# Shaping a minibinder against a DUF2846 protein

The binder covers a patch of β-strands and neighbouring loops on a DUF2846 domain-containing protein from unclassified Betaproteobacteria. It is a 78-residue minibinder that meets this surface with two helices.

The target sequence, possibly one domain of the protein: MWRAFIAITALAIAGCAQIPPSAEEIEAKKMEAVPGKAVVYIVQNPLGSYSAGLAFDDSTQITTYPGTFYRWVTAPGTRTIRSAEGNLNASVRLQVEAGKIYFVQHWVTGIRGSTTDSRLSRVDEKTGRQLVASGTLCCGSR

The starting binder: NPLLEGFNEDELEYIIDILGIMIVDVLGRLEEAEADEEDEENARRAKILRGISAALMDLLRDVKEHLAEAEARREAQQ

This is the structural model for those sequences.
């Protein structure tokens, strides 16, 4: 009785704390390549503190939140991701190839009421896949 | 972590902010060292910096968890 009650309580708390993934998130988490295109995952580390905007090739913008990821399907070649916030200067340039998958980690932190700091860097496949698998798909442009 | 029990929510938030800044700085230094790990000094620095970053991230996780527990207690008392 106690063990069943504790198990039910724990499941209810976990269920309330986690929104079920959408079909789009489930598909994105397969982390599959796209023939003829490059796939770039951008993940804000869950230990970050703030949301922040990013621009892809100085056009499409998204907002990342701690523990969220975005799946960017793009043409091969040189791609740039940079801060879309006036007070942030994070950027990363990638040389991306057709049929390949890349992972970029975003950190957003800083001292509240003073300065916000951020970093964008490419991470290895193992680290990137773990971050995406535990993350939440973020909405697109804001 | 018993070392965190003496801090209020505002202090825990400040600690989180400081740890985040330290992590970003360490990761920047790690990237520099990893750019040429064939150099023995860079390989040594990278190993140290990986250890430091892991420890800082573990502590940051602990502080965030402690803050969440403190917030839950405050809300339950309202």
């Amino acid at each position: 009785m106690w063990r069943a009650f504790i198990a039910i309580t724990a499941l209810a708390i976990a269920g309330c704390a986690q929104i079920p993934p959408s079909a789009e998130e489930i598909e994105a988490k397969k982390m599959e390549a796209v023939p003829g295109k490059a796939v770039v995952y951008i993940v804000q580390n869950p230990l970050g503190s703030y949301s922040a905007g990013l621009a892809f090739d100085d056009s499409t913008q998204i907002t990342t939140y701690p523990g969220t990821f975005y799946r960017w399907v793009t043409a091969p070649g040189t791609r740039t991701i940079r801060s879309a916030e006036g007070n942030l200067n994070a950027s990363v340039r990638l040389q991306v190839e057709a049929g390949k998958i890349y992972f970029v980690q975003h950190w957003v932190t800083g001292i509240r009421g003073s300065t916000t700091d951020s970093r964008l860097s490419r991470v290895d496949e193992k680290t990137g896949r773990q971050l995406v698998a535990s993350g939440t798909l973020c909405c697109g442009s804001r | 972590n018993p070392l965190l029990e003496g801090f209020n929510e505002d202090e825990l938030e400040y600690i989180i902010d400081i740890l985040g800044i330290m992590i970003v700085d360490v990761l920047g230094r790690l990237e520099e060292a990893e750019a040429d790990e064939e150099d023995e000094e860079n390989a040594r620095r990278a190993k140290i910096l990986r250890g430091i970053s892991a420890a800082l991230m573990d502590l940051l996780r602990d502080v965030k968890e402690h803050l969440a527990e403190a917030e839950a207690r405050r809300e339950a008392q309202q």

Every structure and outcome here comes from a model's prediction, not from an experiment. Each mutant is compared with the parent, the best design so far. Mutations are always in the binder.

## 1. Is predicted binding worse or better with E13W?

Worse. In the parent, E13 on the first helix lies against the target's R112 and forms a salt bridge with it. Tryptophan cannot pair charges, which may explain the setback, though the mutant has no reliable pose to confirm this.

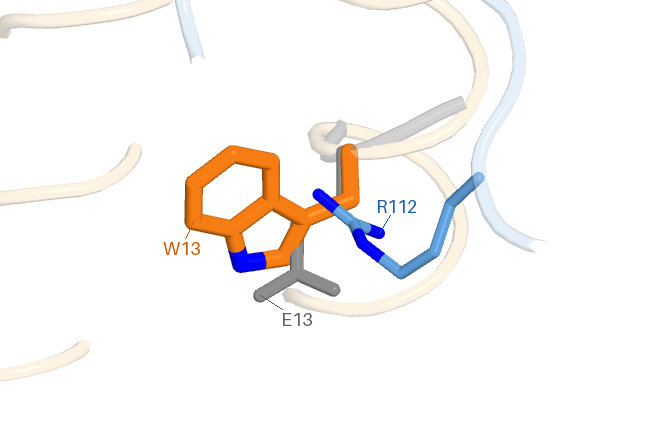
E13W near R112, overlaid on the parent's pose, with the old side chain gray, the new one orange and target residues blue. Each close-up shows one of several predicted models, with close polar atoms joined by dashes; the text counts only contacts that most of the models share.

## 2. Are I16K, D17I and V24F together predicted to enhance binding?

No, they are predicted to reduce it. On the first helix, I16 grazes the target's S49 and V24 rests on T109. D17 hydrogen-bonds to the target's Y50 and the R112 backbone, and pairs with R112's charge. Isoleucine can do none of that polar work, but the mutant's placement is uncertain and no single mutation can be blamed.

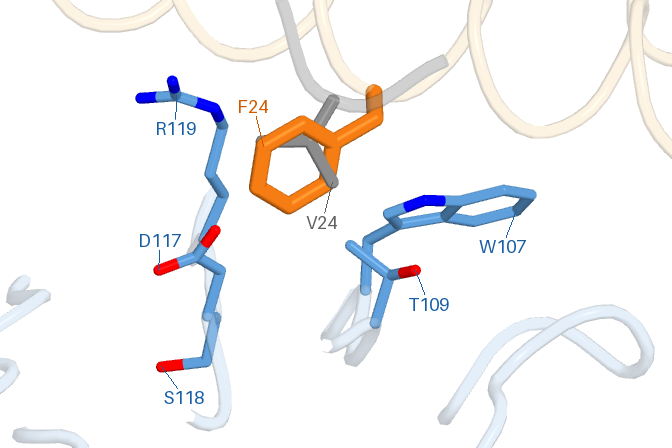
V24F with target residues W107, T109 and D117 to R119.

## 3. Is L27R likely to harm binding?

Yes, it is predicted to be harmful. L27, on the first helix, sits against the target's W107. The new contacts are unclear, but arginine puts a charge on a hydrophobic contact and might also be repelled by the target's nearby R119.

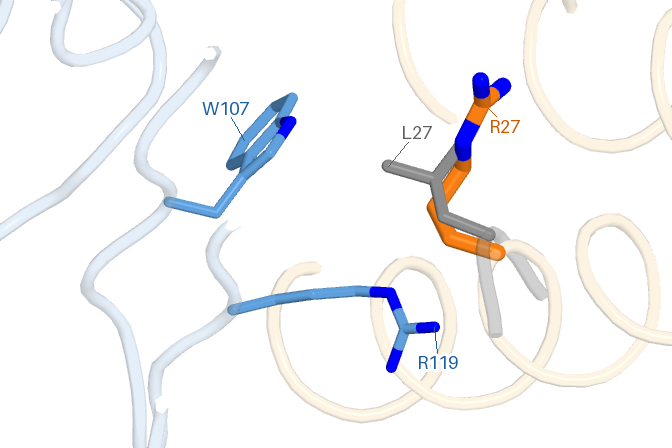
L27R beside target W107 and R119, overlaid on the parent's pose.

## 4. With I18M, would the modelled complex be more or less stable?

Less stable. I18, on the first helix, only brushes the target's I111, and the mutant cannot be placed with confidence. So slight a contact does not explain the result.

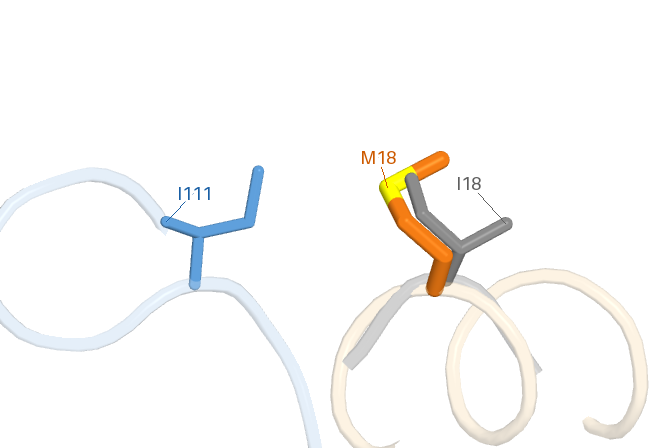
I18M near the target's I111.

## 5. Would E13W, D17H and G28D together give weaker or stronger predicted binding?

Weaker, most likely. The mutant removes both acids that pair with the target's R112 and adds one at G28, which hardly reaches R119. Losing the salt bridges is a plausible cause, although the pose is unresolved and the mutations are not separated.

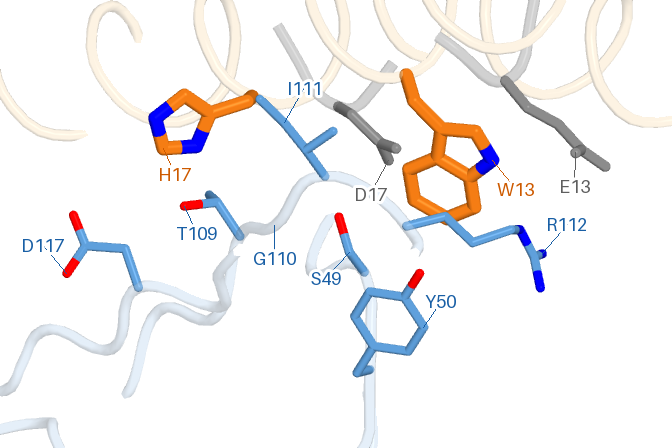
D17H and E13W with target residues including Y50, I111 and R112.

## 6. Is G20N predicted to be beneficial, detrimental or neutral?

Detrimental. G20, on the first helix, skims the target's T109. Glycine lets a helix approach a strand closely, so asparagine may crowd the spot, though no dependable pose shows it.

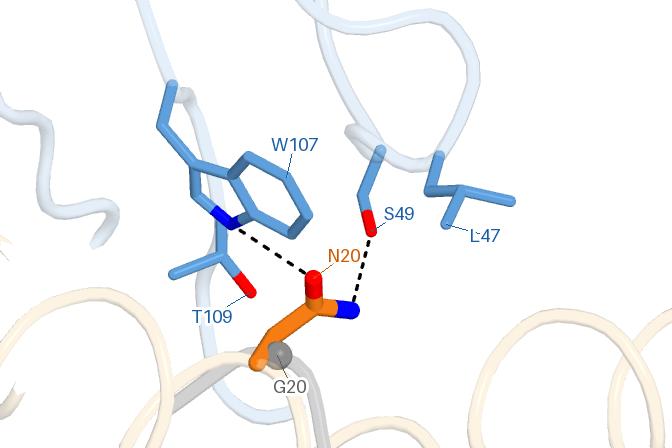
G20N among target residues L47, S49, W107 and T109.

## 7. Is predicted binding worse or better with L60F?

Worse. L60, on the second helix, nestles against L47 in a target loop. Phenylalanine is also hydrophobic, so the trouble may be its larger, flatter shape. Its own contacts remain uncertain.

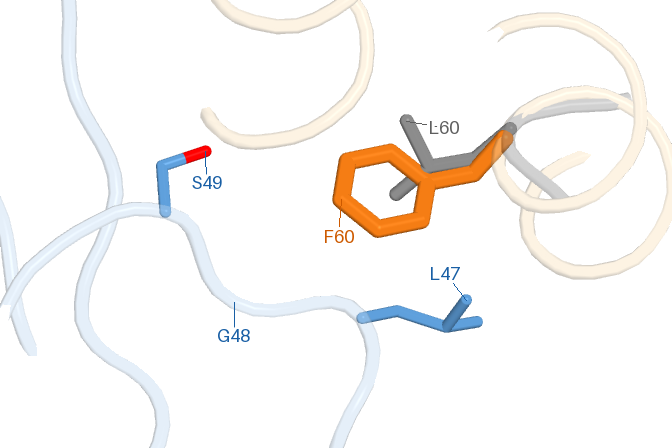
L60F beside target L47, G48 and S49, overlaid on the parent's pose.

## 8. Are E13I, I16L and L60A together predicted to enhance binding?

No, predicted binding falls. E13I gives up a salt bridge to the target's R112, I16L reshapes a marginal contact with S49, and L60A shortens the side chain facing L47. Any of these could contribute, and the model settles on no clear arrangement.

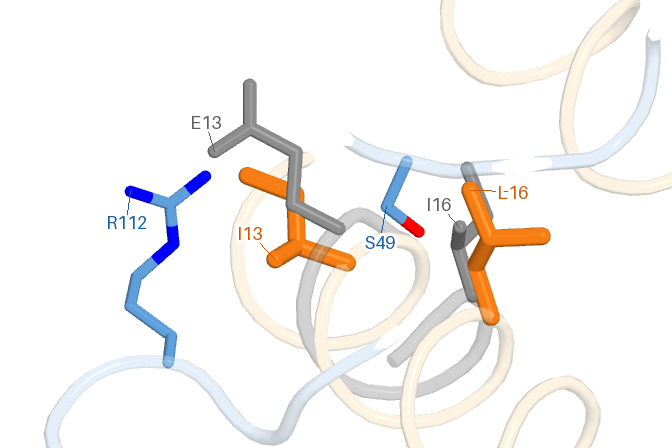
E13I and I16L near the target's S49 and R112.

## 9. Are D10E, A35E and M57E together likely to harm binding?

No, they are predicted to be beneficial, and this mutant becomes the parent. Positions 10 and 35, on the first helix, make no lasting target contact before or after. On the second helix, M57 touches the target's L47 and W107, whereas E57 keeps only W107, which the binder's L60 now reaches too.

Glutamate's methylene groups can lie against a ring while its charge stays exposed. Still, the contacts do not clearly explain the gain, and the credit belongs to the set.

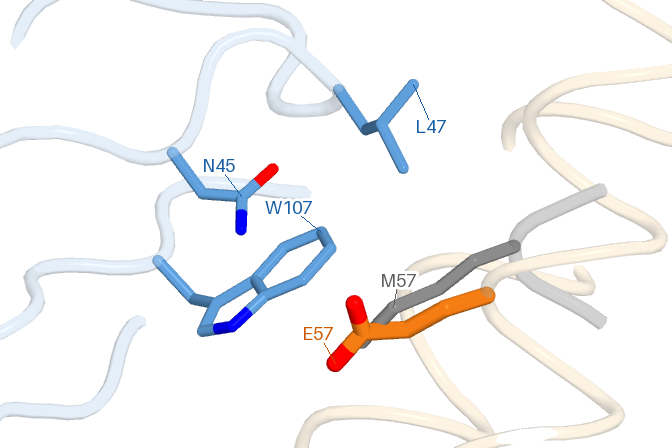
M57E with target residues N45, L47 and W107.

## 10. With V24Y, would the modelled complex be more or less stable?

Far more stable, and this mutant is the new parent. Valine rests only on the target's T109. Tyrosine keeps that contact, spreads over W107, D117, S118 and R119, and hydrogen-bonds to R119, including through a backbone bond. A broad ring with a polar tip seems well suited to strands that offer both packing surface and hydrogen-bond partners.

The rest of the helix adjusts. The binder's G20 gains a backbone hydrogen bond to W107, and D17 packs against and hydrogen-bonds to Y50. D17 loses its salt bridge with R112, and both it and I21 leave the target's G110.

The earlier V24F came with other mutations, so it cannot show whether the hydroxyl is essential.

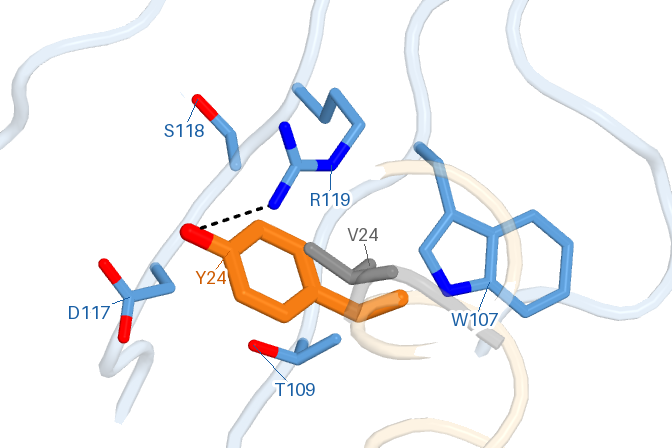
V24Y with target residues W107, T109 and D117 to R119.

## 11. Would G6P, I23M and E31D together give weaker or stronger predicted binding?

Much weaker, most likely. G6 lies in a binder loop with no steady hold on the target. On the first helix, I23 presses on the target's W107 and E31 forms a salt bridge with R119. With no trustworthy pose, this mutant alone cannot show which change matters.

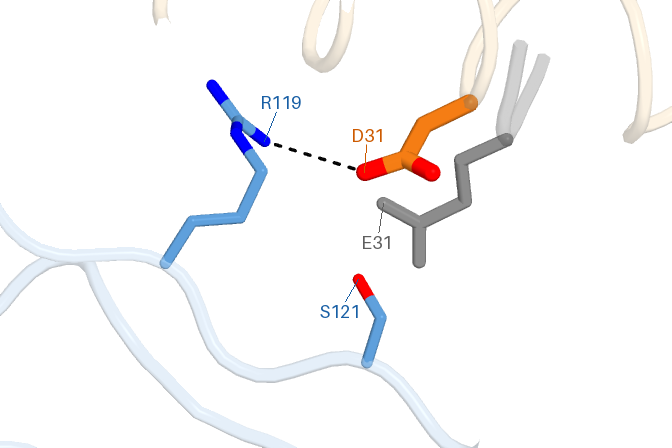
E31D near the target's R119 and S121.

## 12. Is I23M alone predicted to be beneficial, detrimental or neutral?

Strongly detrimental, enough that it could account for the previous result. Isoleucine offers the target's W107 a compact, branched surface. Methionine is longer and more flexible and may fit less snugly, though its position is undetermined.

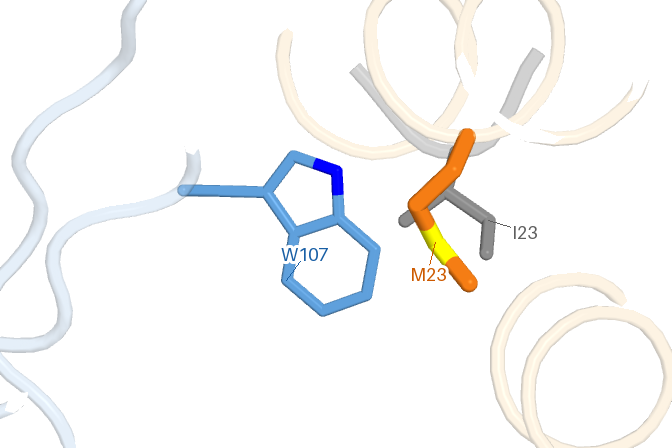
I23M beside the target's W107.

## 13. Is predicted binding worse or better with I23Q?

Far worse. Glutamine is unbranched near the backbone, like methionine, and adds a polar amide. Again no convincing pose emerges. Both results suggest that the contact with the target's W107 depends on isoleucine's shape.

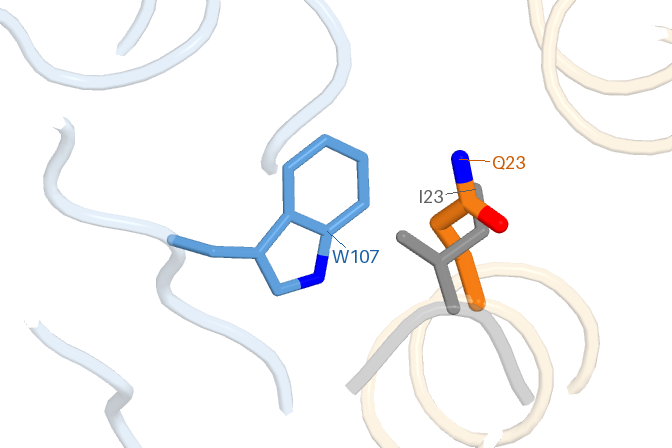
I23Q beside the target's W107.

## 14. Are M22I, D25L and E31D together predicted to enhance binding?

Yes, they enhance predicted binding, and all three pass into the parent. Positions 22 and 25, on the first helix, have no persistent target contact in either form. The shorter acid at 31 trades the salt bridge with the target's R119 for a hydrogen bond to S121. The binder's D17 regains G110, while its Y14 leaves I111 and its Y24 leaves W107.

That salt bridge therefore looks dispensable. The gain cannot be assigned to E31D, since the other mutations might help by steadying the binder's fold.

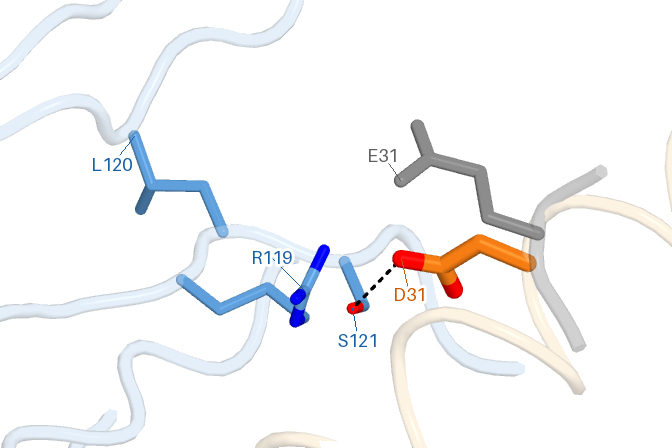
E31D with target residues R119, L120 and S121.

## 15. Is E57A likely to harm binding?

Yes, it is predicted to be very harmful. In the current parent, E57 lies against the target's L47. Alanine is probably too short to keep that contact, although the mutant's docking is too uncertain to tell.

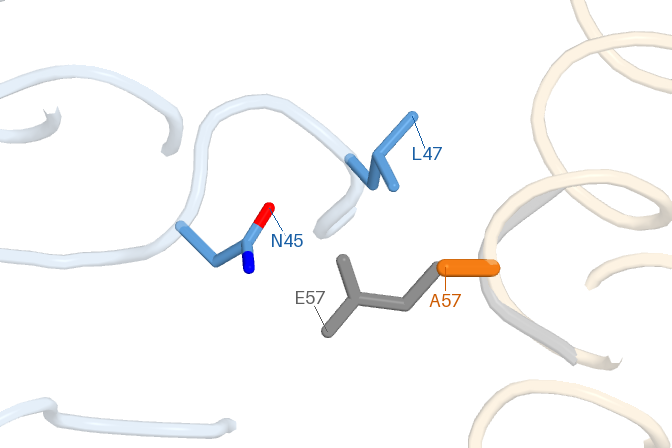
E57A near target N45 and L47, overlaid on the parent's pose.

## 16. With E57R, would the modelled complex be more or less stable?

Much less stable, with no firm pose. Arginine is long enough to reach the target's L47, so length alone is evidently insufficient. Since methionine and glutamate both make contact here, arginine's extra bulk or positive charge may be the problem.

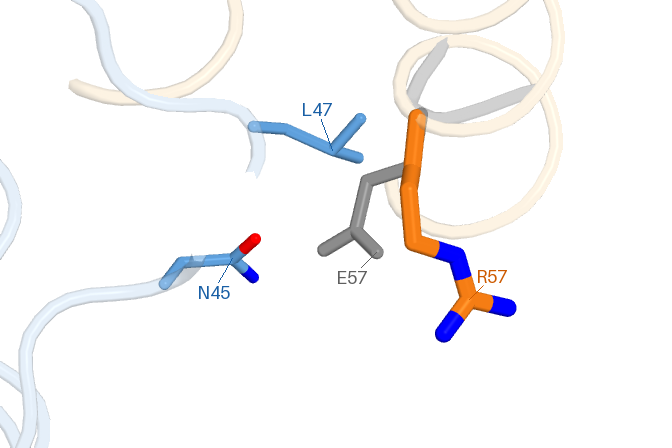
E57R near target N45 and L47, overlaid on the parent's pose.

## 17. Would I23V, L60H and R61Q together give weaker or stronger predicted binding?

Much weaker, most likely. I23V trims the side chain on the target's W107, L60H puts a polar ring where leucine covers L47 and W107, and R61Q shortens another contact with L47. All disturb the same hydrophobic patch, but their effects cannot be separated and the new contacts are unknown.

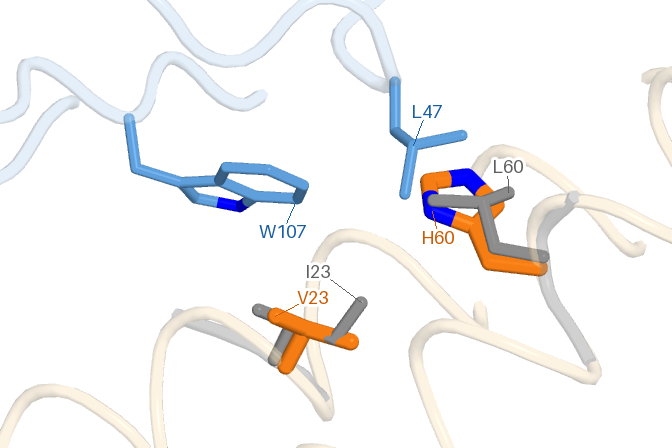
L60H and I23V with target L47 and W107, overlaid on the parent's pose.

## What does this target want from a binder?

The best design is mutant 14, carrying D10E, M22I, V24Y, D25L, E31D, A35E and M57E. It is predicted to bind far better than the starting binder, and its interface is modelled with confidence.

Its sequence: NPLLEGFNEEELEYIIDILGIIIYLVLGRLDEAEEDEEDEENARRAKILRGISAALEDLLRDVKEHLAEAEARREAQQ

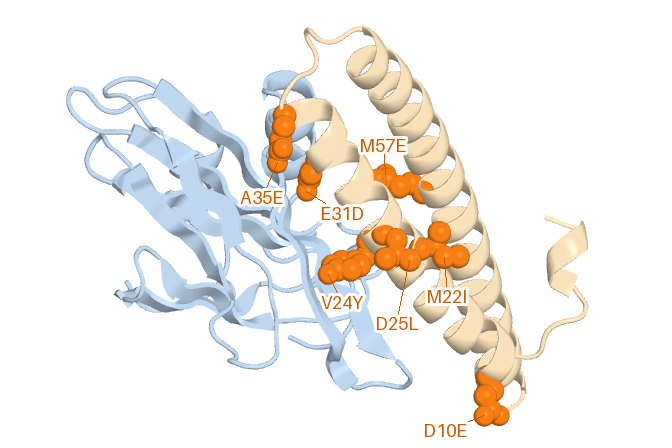
The final complex, with the target pale blue, the binder pale orange and side chains that differ from the start as orange spheres.

The predictions favor close hydrophobic packing on the target's W107 and L47. The binder's I23 and L27 cover W107, and L60 spans both. Its E57, R61 and K64 surround L47, with K64 also hydrogen-bonding to the target's S49 and G48 backbone.

Along the strands, they favor tyrosine at binder position 24, the clearest single gain, lying across T109 and D117 to R119 and hydrogen-bonding to D117 and R119. The binder's G20 leaves room for a backbone bond to W107, and I21 rests on T109 and I111. Acids suit the ends of this helix's footprint: D17 bonds to the target's Y50 and R112 backbone, and D31 to S121, although neither was changed alone.

The predictions disfavor methionine or glutamine at binder position 23, alanine or arginine at 57 and, less severely, tryptophan at 13, methionine at 18, asparagine at 20, arginine at 27 and phenylalanine at 60. Even a swap between hydrophobic residues can cost predicted binding here, so shape appears to matter as well as chemical class.